Interviewer: The target is methylated-DNA--protein-cysteine methyltransferase from Bacteroidota.

Target sequence: MESLLYTHLETEVGLLEIEASDEALTRVSFLFEDAPQKVSSTPLLEEAKSQFKAYFNSRLQSFDLPMEWSGTDFQKSVWQQLMDIPFGHTTSYGALAARLGDPKTVRAVGSANGKNPLAIIVPCHRVIGSAGQLVGYAGGLHRKKWLLQFEARQLSGQMSIF

Starting minibinder: SFYNLSLEEQEKIIAEIIRKYMGKILSGGEKLSEEAADFYFEKFTEAGFFPQVVDKVLEELINR

A model of the two together, with the target as the first chain:
Amino acid sequence: MESLLYTHLETEVGLLEIEASDEALTRVSFLFEDAPQKVSSTPLLEEAKSQFKAYFNSRLQSFDLPMEWSGTDFQKSVWQQLMDIPFGHTTSYGALAARLGDPKTVRAVGSANGKNPLAIIVPCHRVIGSAGQLVGYAGGLHRKKWLLQFEARQLSGQMSIF
Amino acid sequence: SFYNLSLEEQEKIIAEIIRKYMGKILSGGEKLSEEAADFYFEKFTEAGFFPQVVDKVLEELINR
Repeated sequence: MESLLYTHLETEVGLLEIEASDEALTRVSFLFEDAPQKVSSTPLLEEAKSQFKAYFNSRLQSFDLPMEWSGTDFQKSVWQQLMDIPFGHTTSYGALAARLGDPKTVRAVGSANGKNPLAIIVPCHRVIGSAGQLVGYAGGLHRKKWLLQFEARQLSGQMSIF
Repeated sequence: SFYNLSLEEQEKIIAEIIRKYMGKILSGGEKLSEEAADFYFEKFTEAGFFPQVVDKVLEELINR
């Protein structure tokens, strides 16, 4: 029997709620109000918190956690393409639509990007406008900007040499 | 402020703004074409609106 369990993590971008079954993460979202779900401690939820802490401490650049996505096949194809955007890099809705085989699907790609169930782990914050402009993000543009700047700074620091 | 509201409340406000704006543009109950929807999708998302909300409202206008 599958039940959904929850934990929370305070981060530089606010409070995250992490939702999981016994086997996989199902949702990561920002909490904007103090009405969190009842907290549980499971090996999976503790591992997820550990990886988020490592991410925010610049020790992890990609997550290795089991996930189960709920959505249409098209939405899942978009989220899978998001997983391929490297830490500190960005792409556009247009580039994503083209990689999915139809450059005319930009609006549908943008919609699927906004419905991403797993904030940060599935890196929808790495999608920007075709001219380099920030576009809307469910966590708000200030969180999106922070995440992008944070990731870029880590890459610049890694490339710093004598 | 707007970002202190719940996500659901934020989405409702965004949707209402888009509906009001598009209502002024679409006179006489005109359907929104797919090409016009793509144009307004870009404009609204560049303004910082959530893409899933923008798409939802524009789809409503295409299909009315």

Designer: Every structure and binding outcome here is predicted from models of the complex, and none is measured.

Interviewer: I'm tempted to drop D55Q from the panel. Would that mean missing a better binder?

Designer: Yes, keep it; it is predicted to bind far better, and it carries forward. In the binder's third helix, Asp55 forms a salt bridge with the target's Arg107 and a hydrogen bond to its Ser111. Gln55 still rests against both, but hydrogen-bonds to Arg107 instead. The binder's Glu34, Asp38 and Glu59 already pair with that arginine, so a neutral amide may ease the crowding of negative charge.

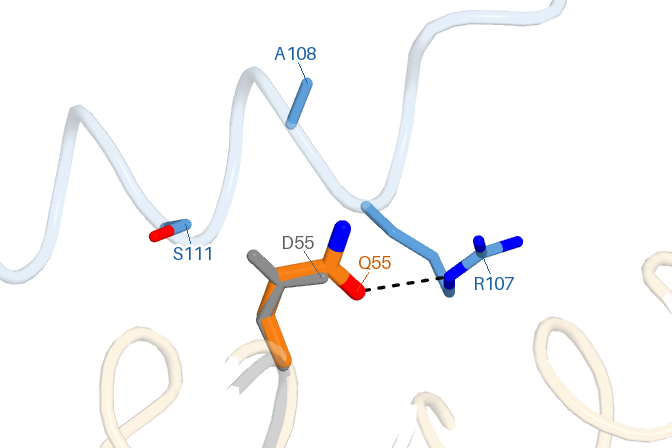
D55Q beside the target's Arg107, Ala108 and Ser111, with the old side chain gray, the new one orange and target residues blue. In every panel, a dashed line is a polar contact in that particular model; the discussion ignores those that don't recur across predictions.

Interviewer: If we make Y3E, do we lose predicted affinity?

Designer: Yes, it falls. Tyr3, in the binder's opening loop, now only grazes the target's Phe32. Glu3 lies against the target's Gly140 and Leu141, hydrogen-bonding to the Leu141 backbone, and the binder's Gln52 gains a hydrogen bond to the backbone of target Gly114. These added contacts don't explain the decline.

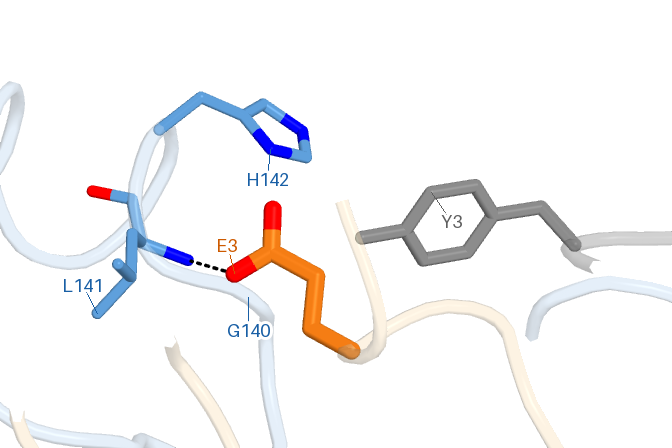
Y3E near the target's Gly140, Leu141 and His142, with the old binder laid onto the new pose.

Interviewer: What is the expected affinity change for the mutant with L5Q, E46D, P51F and Q55K?

Designer: A large decrease, with no reliable placement on the target. Before the mutations, the binder's Leu5 brushes target Phe32, Glu46 hydrogen-bonds to target Gln133, and Pro51 sits against target Gly110 and Gly136. Phenylalanine may be too bulky for that close approach, and Lys55 could repel the target's Arg107, but no single mutation can be blamed.

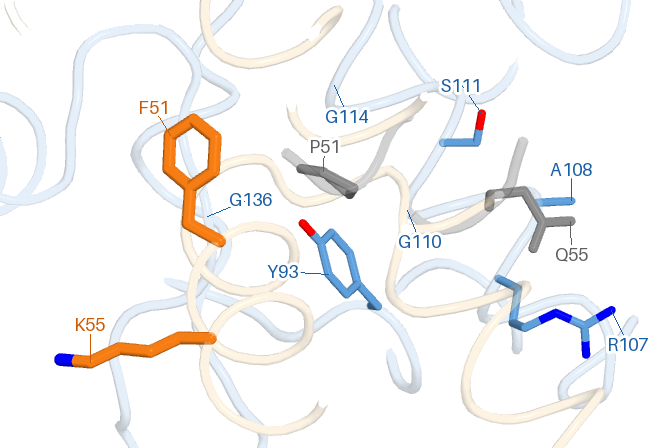
P51F and Q55K laid onto the earlier pose, near the target's Tyr93, Arg107, Gly110 and Gly136.

Interviewer: Will Q52D with Q55D let the binder engage the target more strongly?

Designer: No, far less strongly in the prediction, and the binding mode becomes uncertain. The binder's Gln52 normally lies along the target's Ser111, Gly114 and Lys115. Asp55 restores the starting residue, which could form an interface, so Asp52 probably adds harm of its own. It may be too short to cover that helix, even with a lysine nearby.

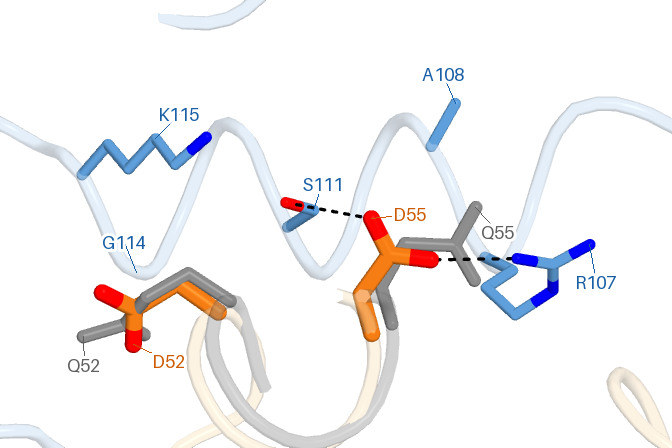
Q52D and Q55D near the target's Arg107, Ser111, Gly114 and Lys115.

Interviewer: Relative to the best design so far, is the Q55M mutant a tighter or a looser binder?

Designer: Much looser, as modelled, with no dependable pose. Methionine has roughly glutamine's reach but cannot replace its hydrogen bond to the target's Arg107. I infer that this position needs polar chemistry as well as length.

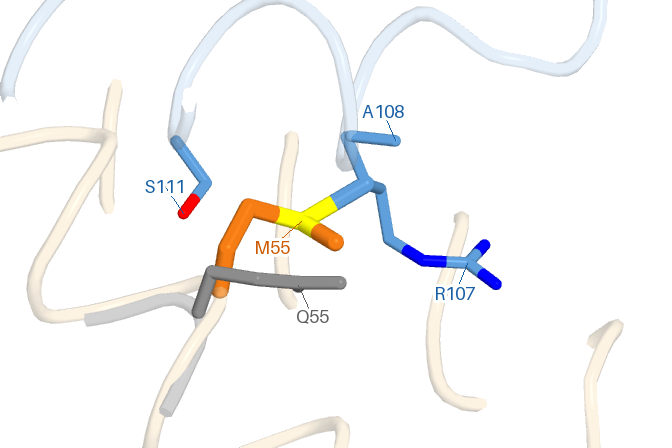
Q55M beside the target's Arg107, Ala108 and Ser111.

Interviewer: Suppose I drop the mutant with E46R and F49L. Would I miss a better binder?

Designer: No, drop it; predicted binding declines. At the end of the binder's second helix, Arg46 still touches the target's Gln133 but lacks the hydrogen bond Glu46 makes. In the following loop, Leu49 skims target Gly136 just as Phe49 does. The lost bond is a plausible cause, though the leucine could contribute.

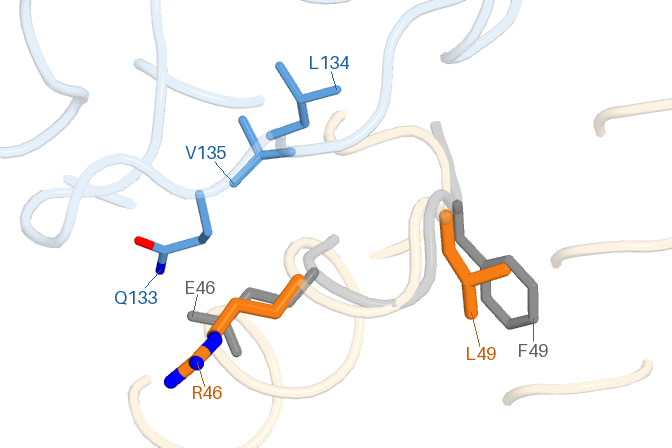
E46R and F49L, with the target's Gln133, Leu134 and Val135.

Interviewer: If we make F49S, does the modelled affinity suffer?

Designer: Yes, it falls steeply, and the binder has no convincing placement. Its slight contact with target Gly136 doesn't account for that. Since the mutant containing Leu49 keeps a pose, a hydrophobic side chain here may support the binder's own fold between its second and third helices.

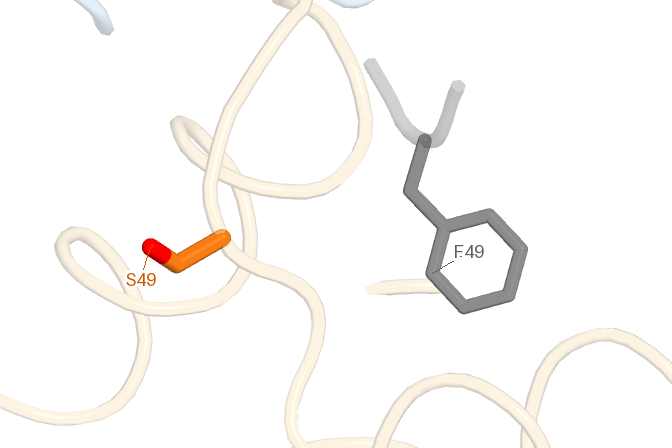
F49S laid onto the earlier pose, with no target residue close enough to draw.

Interviewer: What affinity change is expected from F41E with Q52H?

Designer: A large decrease, leaving the pose unresolved. Phe41, in the binder's second helix, presses against the target's Tyr93, Arg107 and Gly110. Glutamate would replace that broad nonpolar face with a charge in a sheltered spot, which is probably costly. His52 also alters the residue facing target Ser111, Gly114 and Lys115, so this mutant cannot separate the effects.

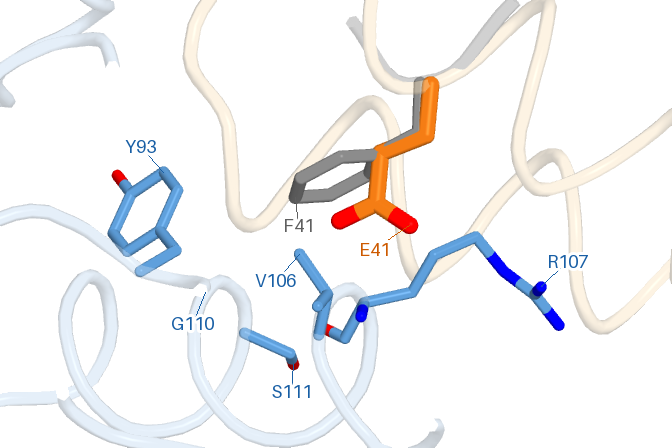
F41E laid onto the earlier pose, among the target's Tyr93, Val106, Arg107 and Gly110.

Interviewer: Will E42N with F50Y make the binder hold the target more strongly?

Designer: No, about as strongly, the model suggests, so neither is adopted. The binder's Glu42 only brushes target Gln133, and Asn42 has no persistent contact. In the binder's loop, Tyr50 preserves the packing of Phe50 against target Tyr137 and Ala138 and adds a hydrogen bond to the Ala138 backbone. That bond may merely replace one with water.

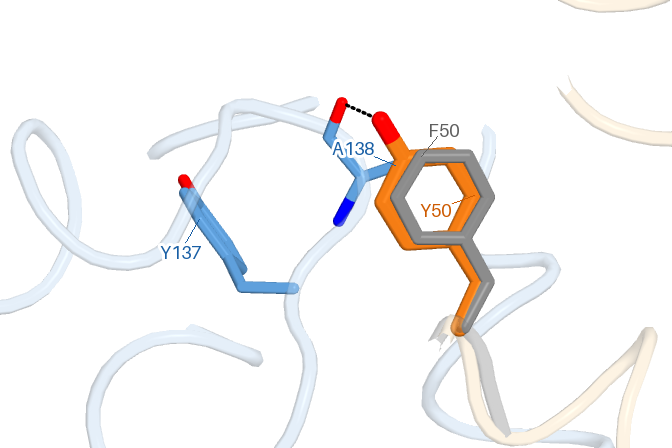
F50Y beside the target's Tyr137 and Ala138.

Interviewer: Is the mutant with E9K and E46S tighter or looser than the best design so far?

Designer: Tighter, by prediction, and both mutations carry forward. Glu9, in the binder's first helix, has no lasting target contact, whereas Lys9 forms a salt bridge with the target's Glu33. Ser46 keeps the hydrogen bond to target Gln133 with a smaller side chain. The binder's Asn4 also gains a backbone hydrogen bond with Glu33, and its Tyr3 settles against target Gly140 and His142. Charge pairing may anchor this end of the binder, though either mutation could supply the gain.

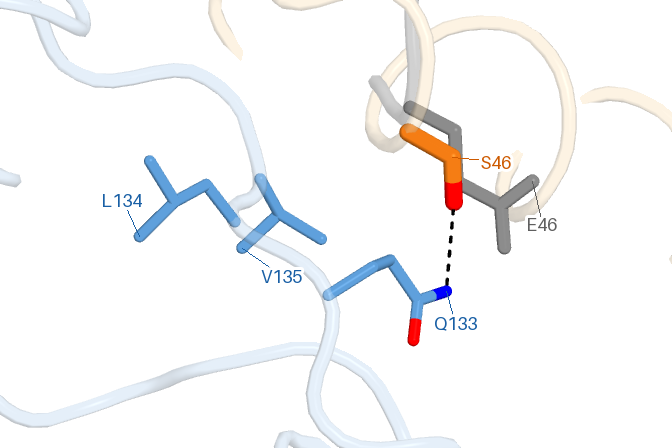
E46S beside the target's Gln133, Leu134 and Val135.

Interviewer: Would dropping the mutant with Y3W, L5A, F49L and Q52A mean missing a better binder?

Designer: No, drop it; predicted binding declines sharply. Trp3 keeps the tyrosine's contacts, and Ala5 and Leu49 remain at the margins. Ala52 still touches target Ser111 and Lys115 but no longer reaches Gly114. The binder's Ser6 and Lys9 also lose their hydrogen bond and salt bridge to target Glu33. The interface thus seems to loosen in separate places, with no one mutation clearly responsible.

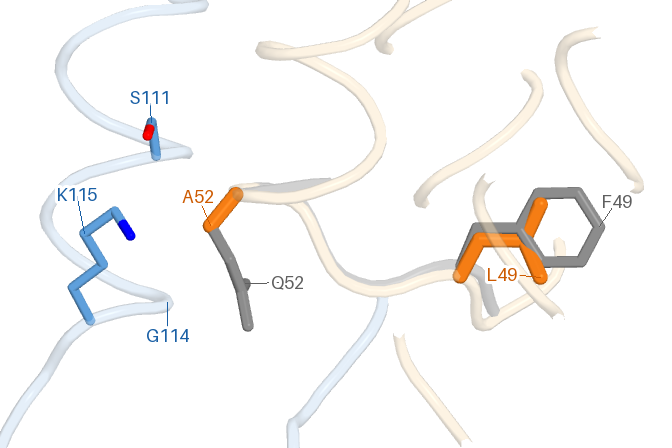
Q52A and F49L, with the target's Ser111, Gly114 and Lys115.

Interviewer: If we make E59D, do we lose affinity in the model?

Designer: Yes, it falls. Glu59 reaches from the binder's third helix to form a salt bridge with the target's Arg107, while Asp59 makes no stable contact. The charge is the same, so the side chain, shorter by one carbon, apparently cannot span the gap.

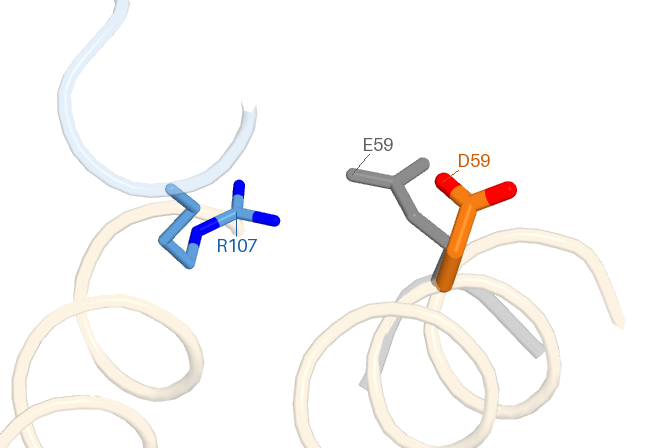
E59D beside the target's Arg107.

Interviewer: What is the expected affinity change for T45S with G48L?

Designer: A large decrease, without a trustworthy pose. The binder's Thr45 leans on target Val135 and shares a backbone hydrogen bond with Gly136. Its Gly48 sits in the loop just beyond, skirting target Gly136, Tyr137 and Leu141. Serine gives up a methyl group for packing, and leucine could crowd or strain the turn. Either might be responsible.

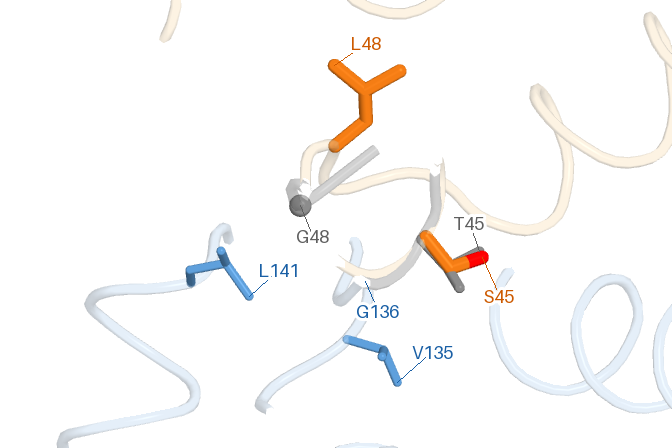
T45S and G48L near the target's Val135, Gly136 and Leu141.

Interviewer: Will S6G, G48S, Q52R and E59R together let the binder engage more strongly?

Designer: No, far less strongly by prediction, and no clear binding mode emerges. Gly6 removes a side chain that rests on target Glu33, and Ser48 replaces the flexible loop glycine. Arg52 would face the target's Lys115, while Arg59 would meet its Arg107 in place of a salt bridge. Repulsion is a reasonable guess, but the mutations aren't separated.

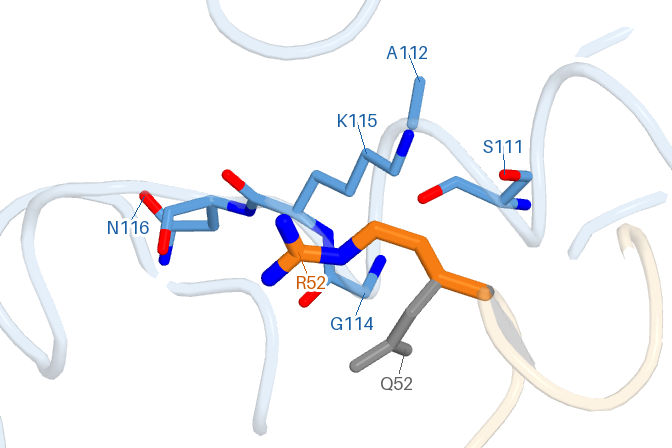
Q52R laid onto the earlier pose, near the target's Ser111, Gly114, Lys115 and Asn116.

Interviewer: Against the best design so far, is I17T tighter or looser?

Designer: Neither; predicted affinity roughly matches, and Ile17 stays. This position in the binder's first helix has no regular contact with the target as either residue, which fits the lack of effect.

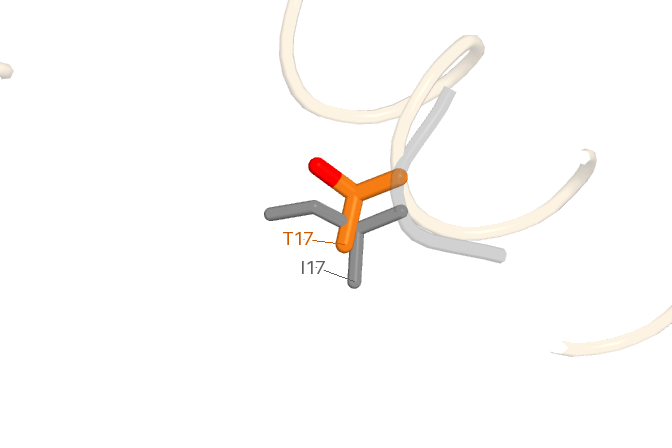
I17T, with no target residue near enough to draw.

Interviewer: I'm tempted to drop the mutant with E42L, P51V, Q55S and L58F. Would I miss a better binder?

Designer: No, drop it; predicted binding is far weaker and the pose is uncertain. The binder's Glu42 and Leu58 touch the target only lightly, but Pro51 nestles against target Tyr93, Gly110 and Gly136, and Gln55 hydrogen-bonds to Arg107. Valine may fit that spot poorly and serine may fall short of the arginine, though neither is isolated here.

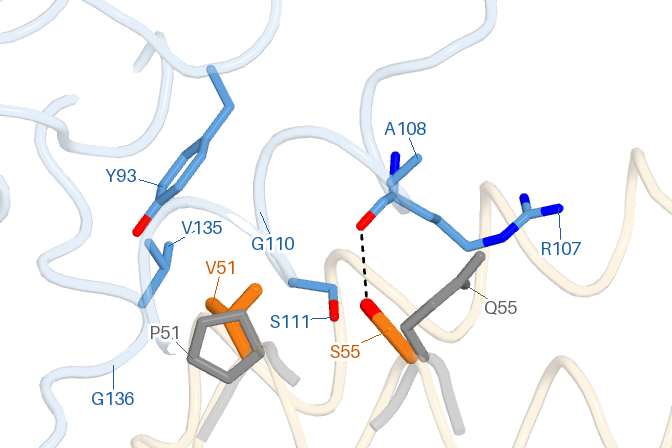
P51V and Q55S near the target's Tyr93, Arg107, Gly110, Ser111 and Gly136.

Interviewer: If we make Y3E, F44L, Q52H and K56E, do we lose predicted affinity?

Designer: No, we gain it, and the whole set is kept. His52 preserves the packing against target Ser111, Gly114 and Lys115 and adds a hydrogen bond to the Gly114 backbone. Glu3 gives up the tyrosine's packing on target Gly140 and His142, only grazing Phe32 and His142. Binder positions 44 and 56 have no sustained target contact before or after. The new bond may help, but Gln52 makes a similar one in the unfavorable Y3E mutant, so the credit stays with the combination. Both Y3E and Q52H appear in earlier setbacks, which shows how much context can matter.

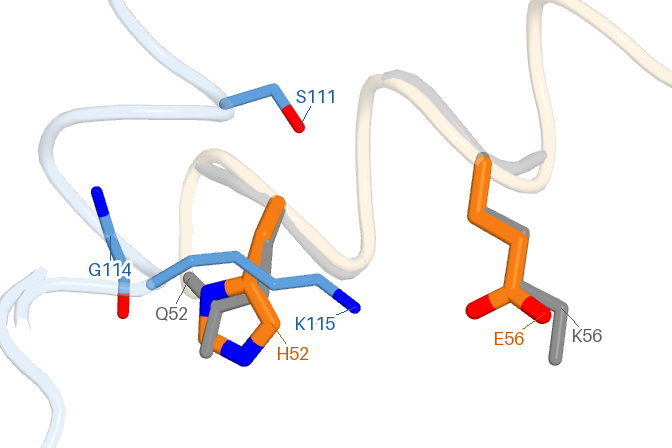
Q52H and K56E, with the target's Ser111, Gly114 and Lys115.

Interviewer: Which design is best overall?

Designer: That one, carrying Y3E, E9K, F44L, E46S, Q52H, D55Q and K56E. It is predicted to bind far better than the start, with a confidently modelled interface.

Final sequence: SFENLSLEKQEKIIAEIIRKYMGKILSGGEKLSEEAADFYFEKLTSAGFFPHVVQEVLEELINR

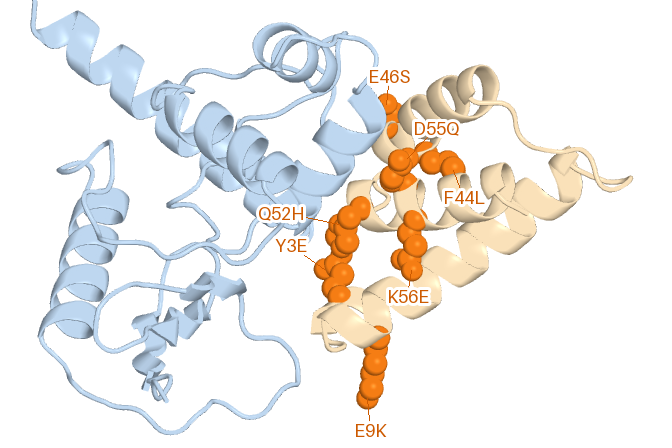
The final complex, with the target pale blue, the binder pale orange and side chains that differ from the start as orange spheres.

Interviewer: What does this target want from a binder?

Designer: The predictions favor surrounding the target's Arg107 with the binder's acidic Glu34, Asp38 and Glu59, plus a neutral, hydrogen-bonding Gln55. Beside them, the binder's aromatic Phe41 and compact Pro51 cover target Tyr93 and Gly110, while His52 follows the target helix at Gly114.

Along the target's loop from Ser130 to Ala138, the favored designs offer Glu42 and Ser46 for hydrogen bonds, Thr45 for packing and backbone pairing, and an aromatic ring at position 50. They also retain Gly48 and Phe49 in the binder's turn. Near the binder's N-terminus, Leu7 meets target Phe32, and Asn4, Ser6 and a positive Lys9 hold target Glu33.

The clearest things to avoid are methionine or aspartate at 55, a shortened acid at 59 and serine at 49. From combined mutations, and so less certainly, the predictions also discourage positive charges facing Arg107 or Lys115, a charge at 41, short side chains at 52, and replacing Gly48 or Pro51.